A tyrosine on one strand of the target lies where a helix and a strand of the starting binder come together, and both touch it. The target is a Ser-Thr-rich glycosyl-phosphatidyl-inositol-anchored membrane family-domain-containing protein from Thamnocephalis sphaerospora, and its partner is a 64-residue minibinder. Nothing here rests on measurement: structures and outcomes alike are computed.

Target sequence: MKVDIVKHFVSMRHASLLFAFLALFFTQLASAQSGCGNILSVTAPSSVTTGSNEVVWNVPQDKQSSYFVFDVEIWSSSSGGGQPAVDTKIATIGQTRTGQNGNGNNGVYRLTGNVPSIQVAPQTSYFIAVYGREYINGPAHTSLHPWDQIYYGIKSVSVN

Starting binder sequence: MKKIVLTKEQIEKMSQAERFALRRFQRDYGAELVVVEEIPEDAELVAYIAKPNGEKIKIYELPQ

The predicted pose of the binder on its target:
């Protein structure tokens, strides 16, 4: 009973670690075909420069009364000469939440933050990522557990 | 380290944006991903990744 489950977990753990590593490679290849799955609509910017950049995004209409905390980040995606693309975080641009600086009115969020100097590399693309966690009980909950609903959006940007 | 599970079928169907959300959640939660054929019966639901169509990707954690 329990022994069989434990043996399966141990075996799955070792094989699953290898499989998880391979699955990350395969998922990066498949991502090139599925680029339109964003639940947050990131509408700006289309390009970034060193220094201040404004990021603008919207939550879905049915979530305009919800409370969120968002992290805004800039990432690179490089394919290393024929290997699956590898995503690397370059920097955190900032964090905001519903109600902060008027954010969330009509589901619209804005954040101006610093983008560091980026050395543009071959076979590399860049994207802004907005990662949100919805707090079920509103702003009184500062320790949201990670199993709340996750919201995300990415937008490719050129680097000037 | 905490272990979260998704099925092979779920992983294969995820978009780039969904895969980003999963990777970002792993970092926040401090968990490694274990890909399985079926979710174990004793795994516990710990998070959802929201999809534009109103569906959700359910993320489960293996008991310690």
């Amino acid at each position: 009973m329990k022994v069989d489950i434990v043996k399966h977990f141990v075996s799955m753990r070792h094989a699953s670690l290898l499989f998880a590593f391979l699955a990350l490679f395969f998922t990066q290849l498949a991502s090139a075909q599925s680029g339109c799955g964003n639940i947050l609509s990131v509408t700006a910017p289309s390009s970034v420069t060193t220094g201040s950049n404004e990021v603008v995004w919207n939550v879905p209409q049915d979530k305009q009364s919800s409370y969120f905390v968002f992290d805004v980040e800039i990432w690179s995606s490089s394919s290393g000469g024929g290997q699956p693309a590898v995503d690397t975080k370059i920097a955190t641009i900032g964090q905001t939440r519903t109600g902060q600086n008027g954010n969330g009115n009509n589901g619209v969020y804005r954040l101006t933050g610093n983008v560091p100097s980026i050395q543009v590399a071959p076979q590399t693309s860049y994207f802004i990522a907005v990662y949100g966690r919805e707090y079920i009980n509103g702003p009184a909950h500062t320790s949201l557990h990670p199993w709340d609903q996750i919201y995300y959006g990415i937008k490719s940007v050129s680097v000037n | 380290m905490k272990k979260i599970v998704l099925t092979k079928e779920q992983i294969e169907k995820m978009s780039q944006a969904e895969r980003f959300a999963l990777r970002r959640f792993q970092r926040d939660y401090g968990a490694e991903l274990v890909v399985v054929e079926e979710i174990p019966e004793d795994a516990e639901l710990v998070a959802y990744i929201a999809k534009p169509n109103g569906e959700k990707i359910k993320i489960y954690e293996l008991p310690q």

That tyrosine is the target's Tyr152. The binder's second helix covers it and a neighbouring nonpolar patch that includes Trp75, Tyr131 and Ile154, while the binder's third strand pairs with the target's backbone at Ile150. Each trial alters the running best, initially this starting design.

## Trial 1: Gln16Glu/Arg24Lys

On the binder's second helix, Gln16 rests against target Ile154, while Arg24 forms salt bridges with target Asp71 and Glu73 and lies on Tyr131. Following Gln16Glu/Arg24Lys, the binder is predicted to bind far less tightly. The variant cannot be placed reliably on the target, and the loss cannot be assigned to either substitution.

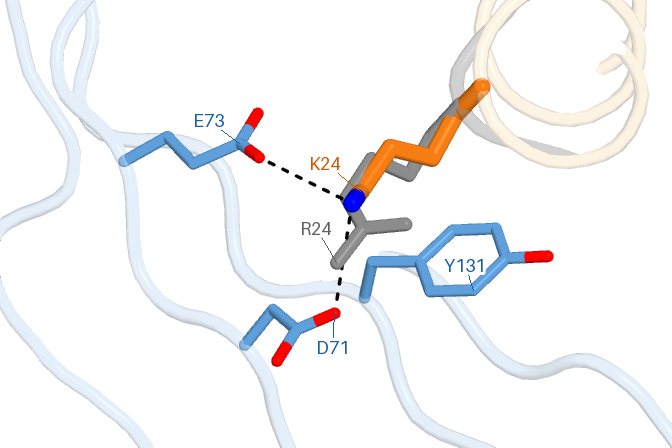
Arg24Lys beside target Asp71, Glu73 and Tyr131, with the old side chain gray, the new one orange and the target's residues blue. In every panel, a dashed line is a polar contact in that particular model; a bond that most other predictions lack is treated as absent in the text.

## Trial 2: Asp28Met

Asp28Met replaces an acid on the same helix that pairs with target Arg133. Computed against the running best, the outcome is negative for binding. The binder shifts and the methionine settles on target Tyr131, a nonpolar contact that probably does not repay the lost salt bridge.

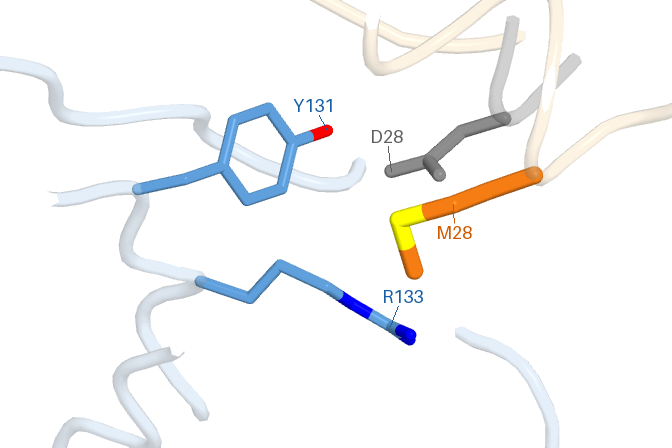
Asp28Met with target Tyr131 and Arg133.

## Trial 3: Ala50Tyr

Ala50, on the binder's third strand, touches target Tyr151 and hydrogen-bonds through its backbone to Ile150 and Tyr152. In the model, Ala50Tyr weakens binding. The bond to Tyr152 survives, but the binder moves and its residues 48 and 50 lose their backbone pairing with Ile150. The ring seems too large to fit while the strands stay paired.

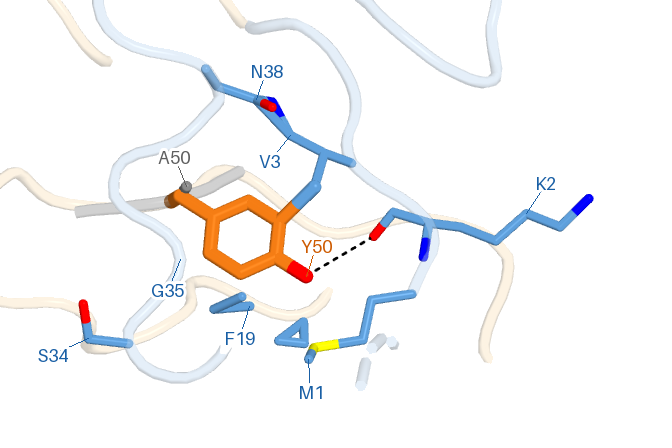
Ala50Tyr, with the old binder laid onto the new pose, near target Ser34, Gly35 and Asn38.

## Trial 4: Ala47Ser

Ala47, on the same strand, only grazes target Pro146, Trp147, Asp148 and Ile150. Following Ala47Ser, the binder is expected to bind less tightly. The serine hydrogen-bonds to the backbone of Asp148, but in the shifted pose binder Phe20 leaves target Ala129 and Tyr131. A local polar gain may thus cost packing elsewhere.

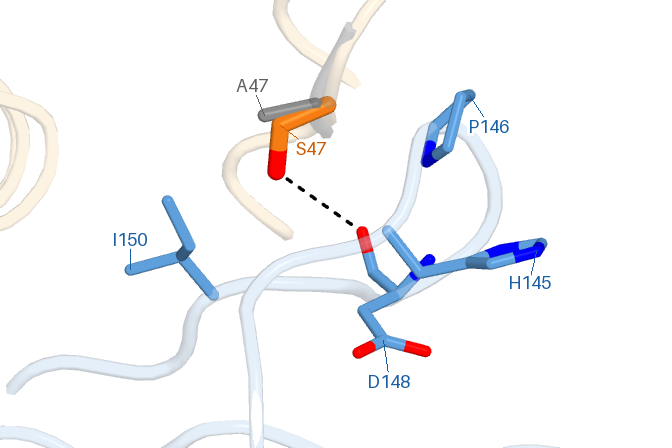
Ala47Ser, with the old binder laid onto the new pose, near target Pro146, Asp148 and Ile150.

## Trial 5: Val34Lys

Val34Lys alters a residue of the binder's second strand that has no lasting contact with the target. The computed outcome is positive for binding, and Lys34 is carried forward. The pose shifts, yet the lysine makes no steady contact either, so direct contacts do not explain the gain.

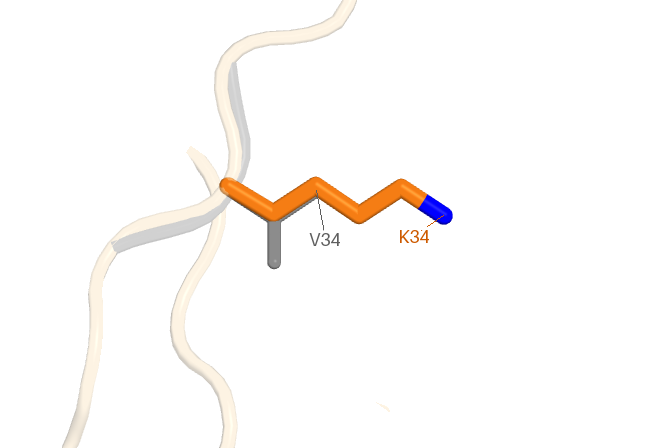
Val34Lys, with the old binder laid onto the new pose and no target residue near enough to draw.

## Trial 6: Ala50Tyr

Ala50Tyr returns in the Lys34 design, where the alanine still meets target Ile150, Tyr151 and Tyr152. As modelled, it greatly weakens binding. The tyrosine reaches target Gly37 but gives up the backbone bond to Ile150 and the contact with Tyr151, again suggesting that bulk here disturbs strand pairing.

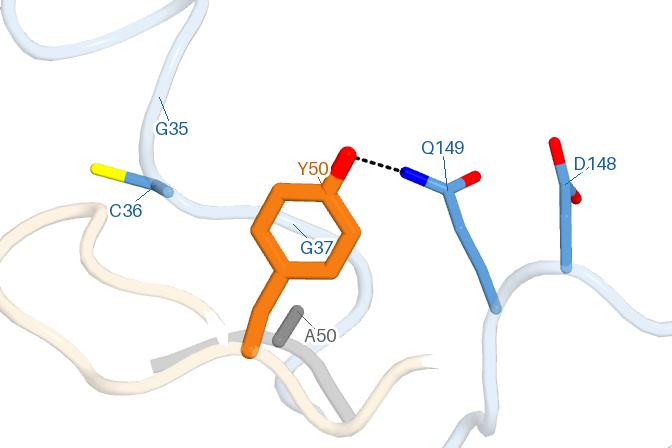
Ala50Tyr, with the old binder laid onto the new pose, near target Gly37, Asp148 and Gln149.

## Trial 7: Ala17Gln

Ala17, early in the binder's second helix, nestles among target Gly37, Asn38, Tyr152 and Ile154. Following Ala17Gln, predicted binding is much weaker. No dependable pose emerges, but a space that fits a methyl group plausibly has no room for glutamine.

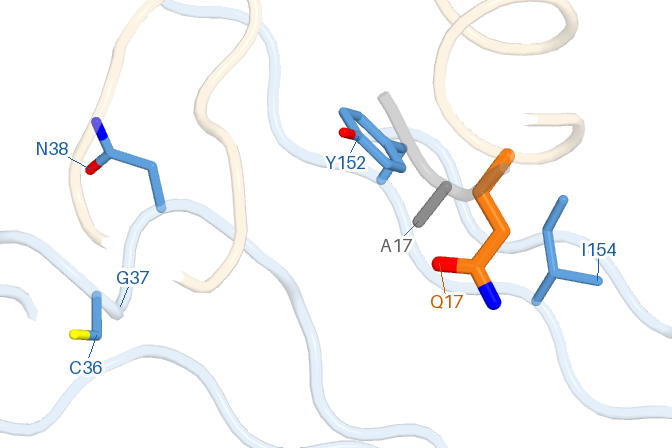
Ala17Gln among target Gly37, Asn38, Tyr152 and Ile154.

## Trial 8: Glu12Tyr/Ala21Tyr

Glu12, on the binder's first helix, has no steady target partner, whereas Ala21, on the second, lies against target Tyr152. Computed against the running best, Glu12Tyr/Ala21Tyr is strongly negative for binding. The binder's placement becomes uncertain. Crowding at position 21 is a reasonable suspicion, although neither substitution is tested alone.

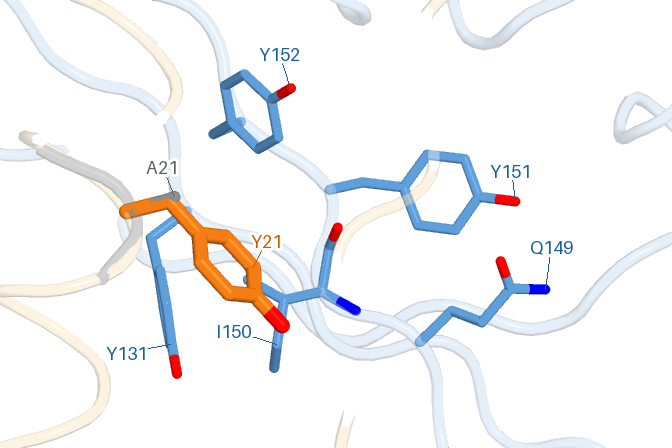
Ala21Tyr, with the variant laid onto the earlier pose, near target Tyr131, Ile150 and Tyr152.

## Trial 9: Gln16Lys

Gln16Lys puts a positive charge where the binder's neutral amide meets target Ile154. The substitution is predicted to weaken binding greatly. Lysine still touches Ile154, while binder Ala17 loses target Asn38 and binder Phe20 loses target Tyr152. These modest changes do not fully explain so large an effect.

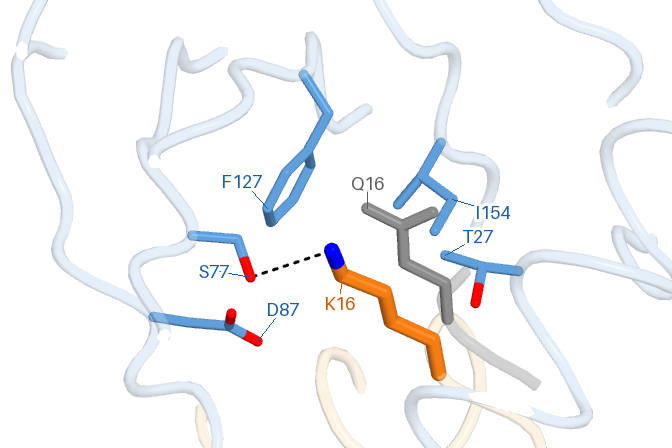
Gln16Lys near target Ser77, Asp87, Phe127 and Ile154.

## Trial 10: Leu45Phe

Leu45, on the binder's third strand, brushes target Trp147. Following Leu45Phe, the binder is expected to bind far less tightly. Although an aromatic ring could in principle stack on tryptophan, the model finds no trustworthy arrangement of the complex, and the cause remains open.

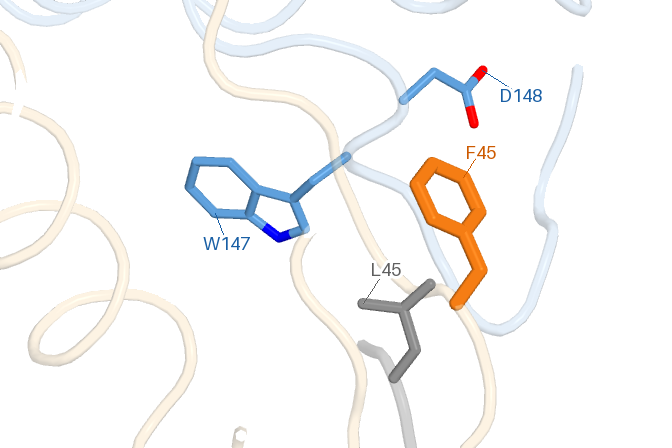
Leu45Phe beside target Trp147 and Asp148.

## Trial 11: Arg24Lys

Arg24Lys now comes alone, replacing an arginine that bridges to target Asp71 and Glu73, lies on Tyr131 and sits near the like charge of Lys89. The computed outcome is negative for binding. Lysine keeps the salt bridges, but the pose shifts, parting binder Ala17 from target Gly37 and binder Phe20 from target Tyr152. In this design, the shorter side chain may reach the acids at the expense of nearby packing.

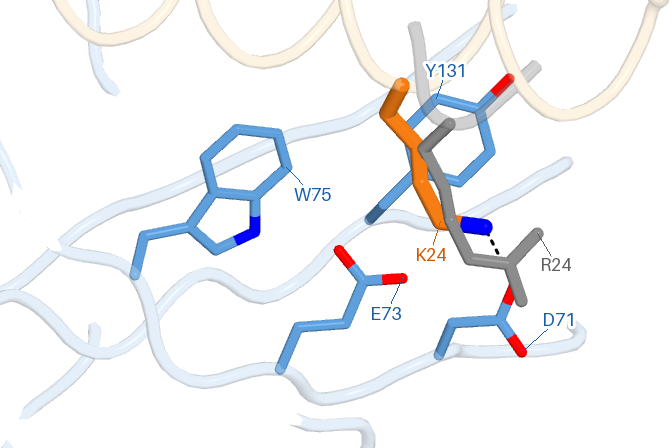
Arg24Lys with target Asp71, Glu73, Trp75 and Tyr131.

## Trial 12: Ser15Glu

Ser15, in the loop before the binder's second helix, makes only glancing contact with target Cys36 and Gly37. In the model, Ser15Glu weakens binding. The glutamate presses against both residues and hydrogen-bonds to the backbone of Gly37, so the contacts do not explain the loss. Partly shielding a charge from water is one possible cost.

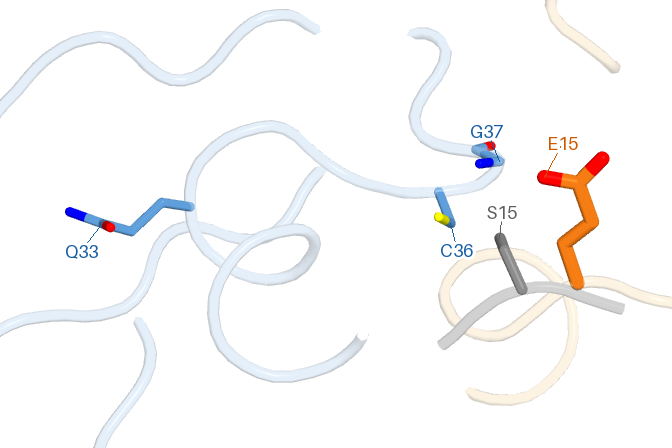
Ser15Glu beside target Gln33, Cys36 and Gly37.

## Trial 13: Asp28Asn

Asp28Asn neutralises the binder's salt-bridge partner for target Arg133 while nearly preserving its shape. Following this substitution, predicted binding is far weaker. The asparagine holds no steady contact, and binder Ala17 slips away from target Gly37 and Asn38. Together with Asp28Met, this suggests that the charge helps position the helix in these designs.

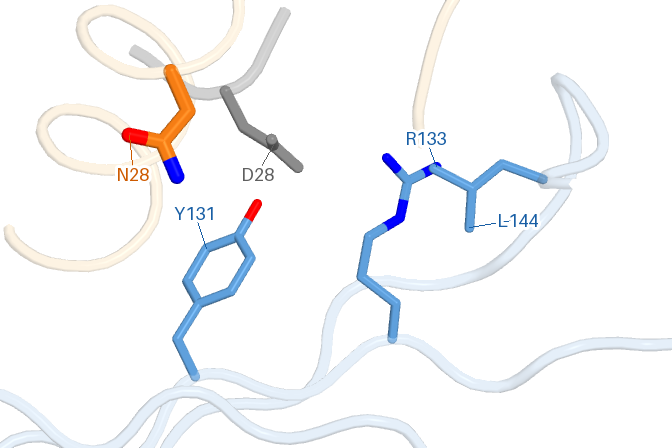
Asp28Asn near target Tyr131, Arg133 and Leu144.

## Trial 14: Lys8Leu/Lys56His

Lys8, on the binder's first helix, has no persistent target contact, while Lys56, on its fourth strand, leans on target Gln149. The computed outcome of Lys8Leu/Lys56His is roughly flat for binding, and the running best is retained. Leu8 finds no partner and His56 only skims Gln149, hinting that this peripheral contact matters little.

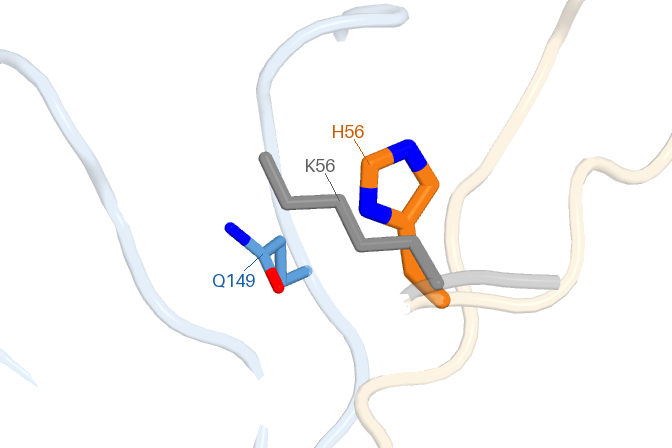
Lys56His beside target Gln149.

## Trial 15: Ala17Gly/Tyr48Val

Binder Ala17 sits against target Gly37, Asn38, Tyr152 and Ile154. Tyr48, on the binder's third strand, touches target Trp147 and Gln149 and pairs with the backbone of Ile150. As modelled, Ala17Gly/Tyr48Val strengthens binding, and both substitutions are carried forward. Glycine makes only faint contacts, while valine keeps the backbone pairing in a shifted pose. Smaller residues may let the binder settle better, and valine suits a strand, but their contributions cannot be separated.

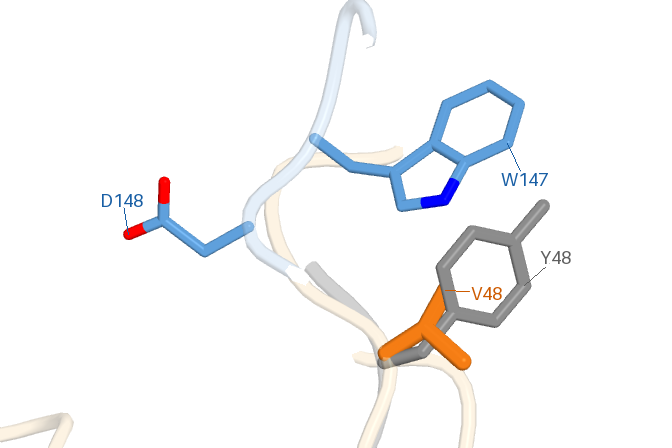
Tyr48Val, with the old binder laid onto the new pose, near target Trp147 and Asp148.

## Trial 16: Phe20His/Val46Ile

Phe20, on the binder's second helix, lies among target Trp75, Ala129, Val130, Tyr131, Tyr152 and Ile154, whereas binder Val46, on the third strand, scarcely reaches target Trp147. Following Phe20His/Val46Ile, the binder is predicted to bind much less tightly. Histidine hydrogen-bonds to target Asp87 and abandons Ala129, Val130, Tyr131 and Ile154, while Ile46 gains a backbone bond to target Asp148. A polar ring probably suits this nonpolar patch poorly, though the isoleucine may share responsibility.

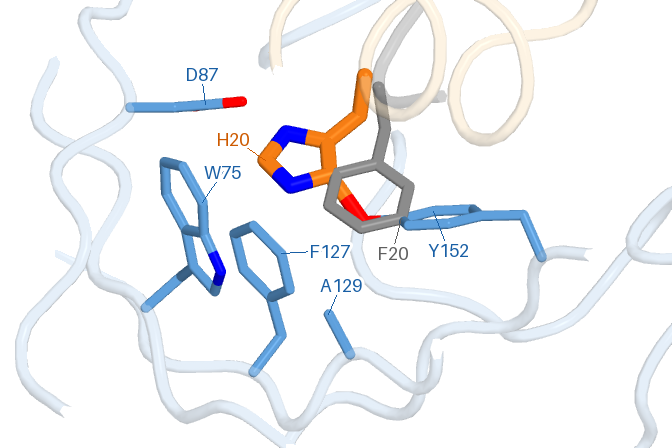
Phe20His, with the old binder laid onto the new pose, near target Trp75, Asp87, Phe127 and Tyr152.

## Trial 17: Arg24Lys

Arg24Lys is tried in the binder carrying Gly17 and Val48, where the arginine still engages target Asp71, Glu73 and Tyr131. Computed against the running best, the outcome is positive for binding, and Lys24 is carried forward. Lysine preserves those contacts, and binder Ala21 gains target Tyr131, although binder Asp28 nears the like charge of target Asp71. Unlike in trial 11, the pose holds, suggesting that the reseated helix now suits lysine's shorter reach.

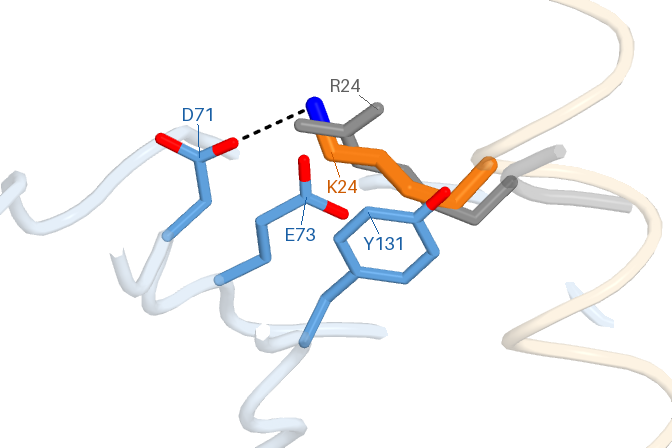
Arg24Lys with target Asp71, Glu73 and Tyr131.

## Trial 18: Phe20Leu

Phe20Leu removes the binder ring that contacts target Trp75, Ala129, Val130, Tyr131 and Tyr152. In the prediction, it greatly weakens binding. Leucine retains Trp75 and Tyr131 but trades the others for Asp87 and Phe127, and binder Lys24 loses its salt bridge to target Glu73. Nonpolar character alone appears insufficient without the ring's size and flat shape.

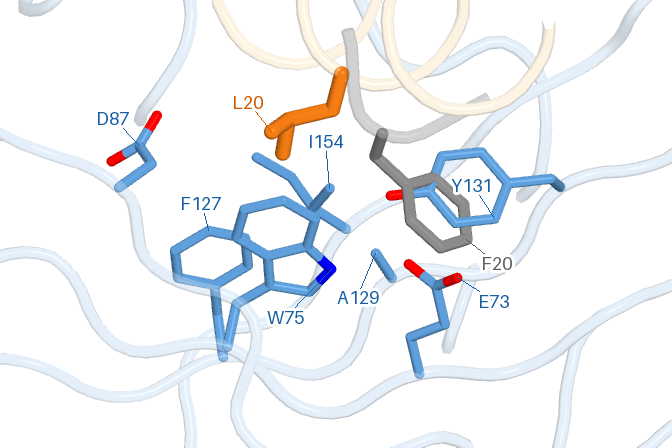
Phe20Leu among target Trp75, Asp87, Phe127, Ala129 and Tyr131.

## Trial 19: Lys24Met

Binder Lys24 pairs with target Asp71 and Glu73 and lies along Tyr131. Following Lys24Met, the binder is expected to bind far less tightly. Methionine still touches Glu73 and Tyr131 but cannot form salt bridges, and a new one between binder Arg23 and target Asp87 does not compensate. Since the side chains are similar in length, the missing charge is the likely cause.

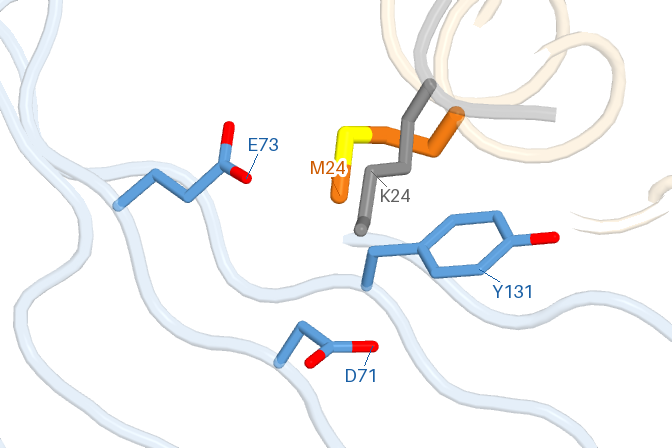
Lys24Met with target Asp71, Glu73 and Tyr131.

## The resulting design

The overall best design comes from trial 17 and carries Ala17Gly/Arg24Lys/Val34Lys/Tyr48Val. It is predicted to bind far better than the starting design, and its interface is modelled with confidence.

Final binder sequence: MKKIVLTKEQIEKMSQGERFALRKFQRDYGAELKVVEEIPEDAELVAVIAKPNGEKIKIYELPQ

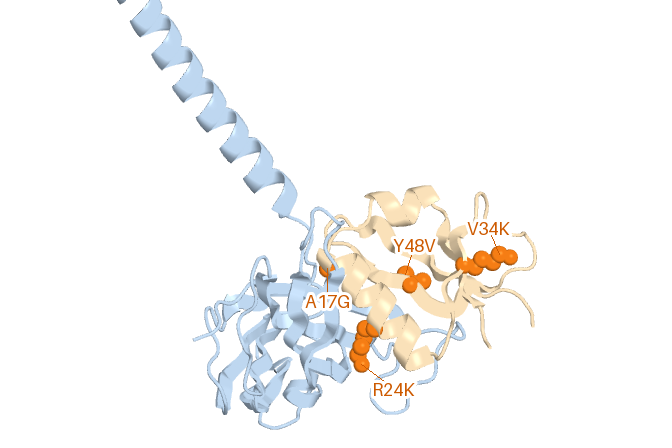
The whole final complex, with the target pale blue, the binder pale orange and the side chains that differ from the start as orange spheres.

The predictions favor a binder helix that presents an aromatic ring and a positive charge one turn apart. Phenylalanine at position 20 fills the target patch formed by Trp75, Ala129, Val130, Tyr131 and Tyr152, where leucine is a poor replacement. Position 24 calls for a basic side chain facing target Asp71 and Glu73, with lysine preferred to arginine only in the design carrying Gly17 and Val48. Small residues at binder positions 17 and 21 appear to let the helix lie close to target Tyr152. Glutamine is favored over lysine at position 16, and aspartate over the neutral residues tried at 28, although its salt bridge to target Arg133 is not seen in the final model.

Beside the helix, the predictions favor a binder strand whose positions 48 and 50 pair with the backbone of target Ile150, using compact valine and alanine. Binder Ile49 adds nonpolar contact with target Ile150 and Tyr152, and binder Leu45 meets target Trp147. Away from the interface, binder Lys34 is favored for reasons the contacts leave unclear. The changes to avoid, on these predictions, are added bulk at binder positions 17, 45 and 50 and probably 21, loss of the phenyl ring at 20 or the charge at 24 or 28, and glutamate at 15 or serine at 47, whose extra hydrogen bonds come with weaker predicted binding.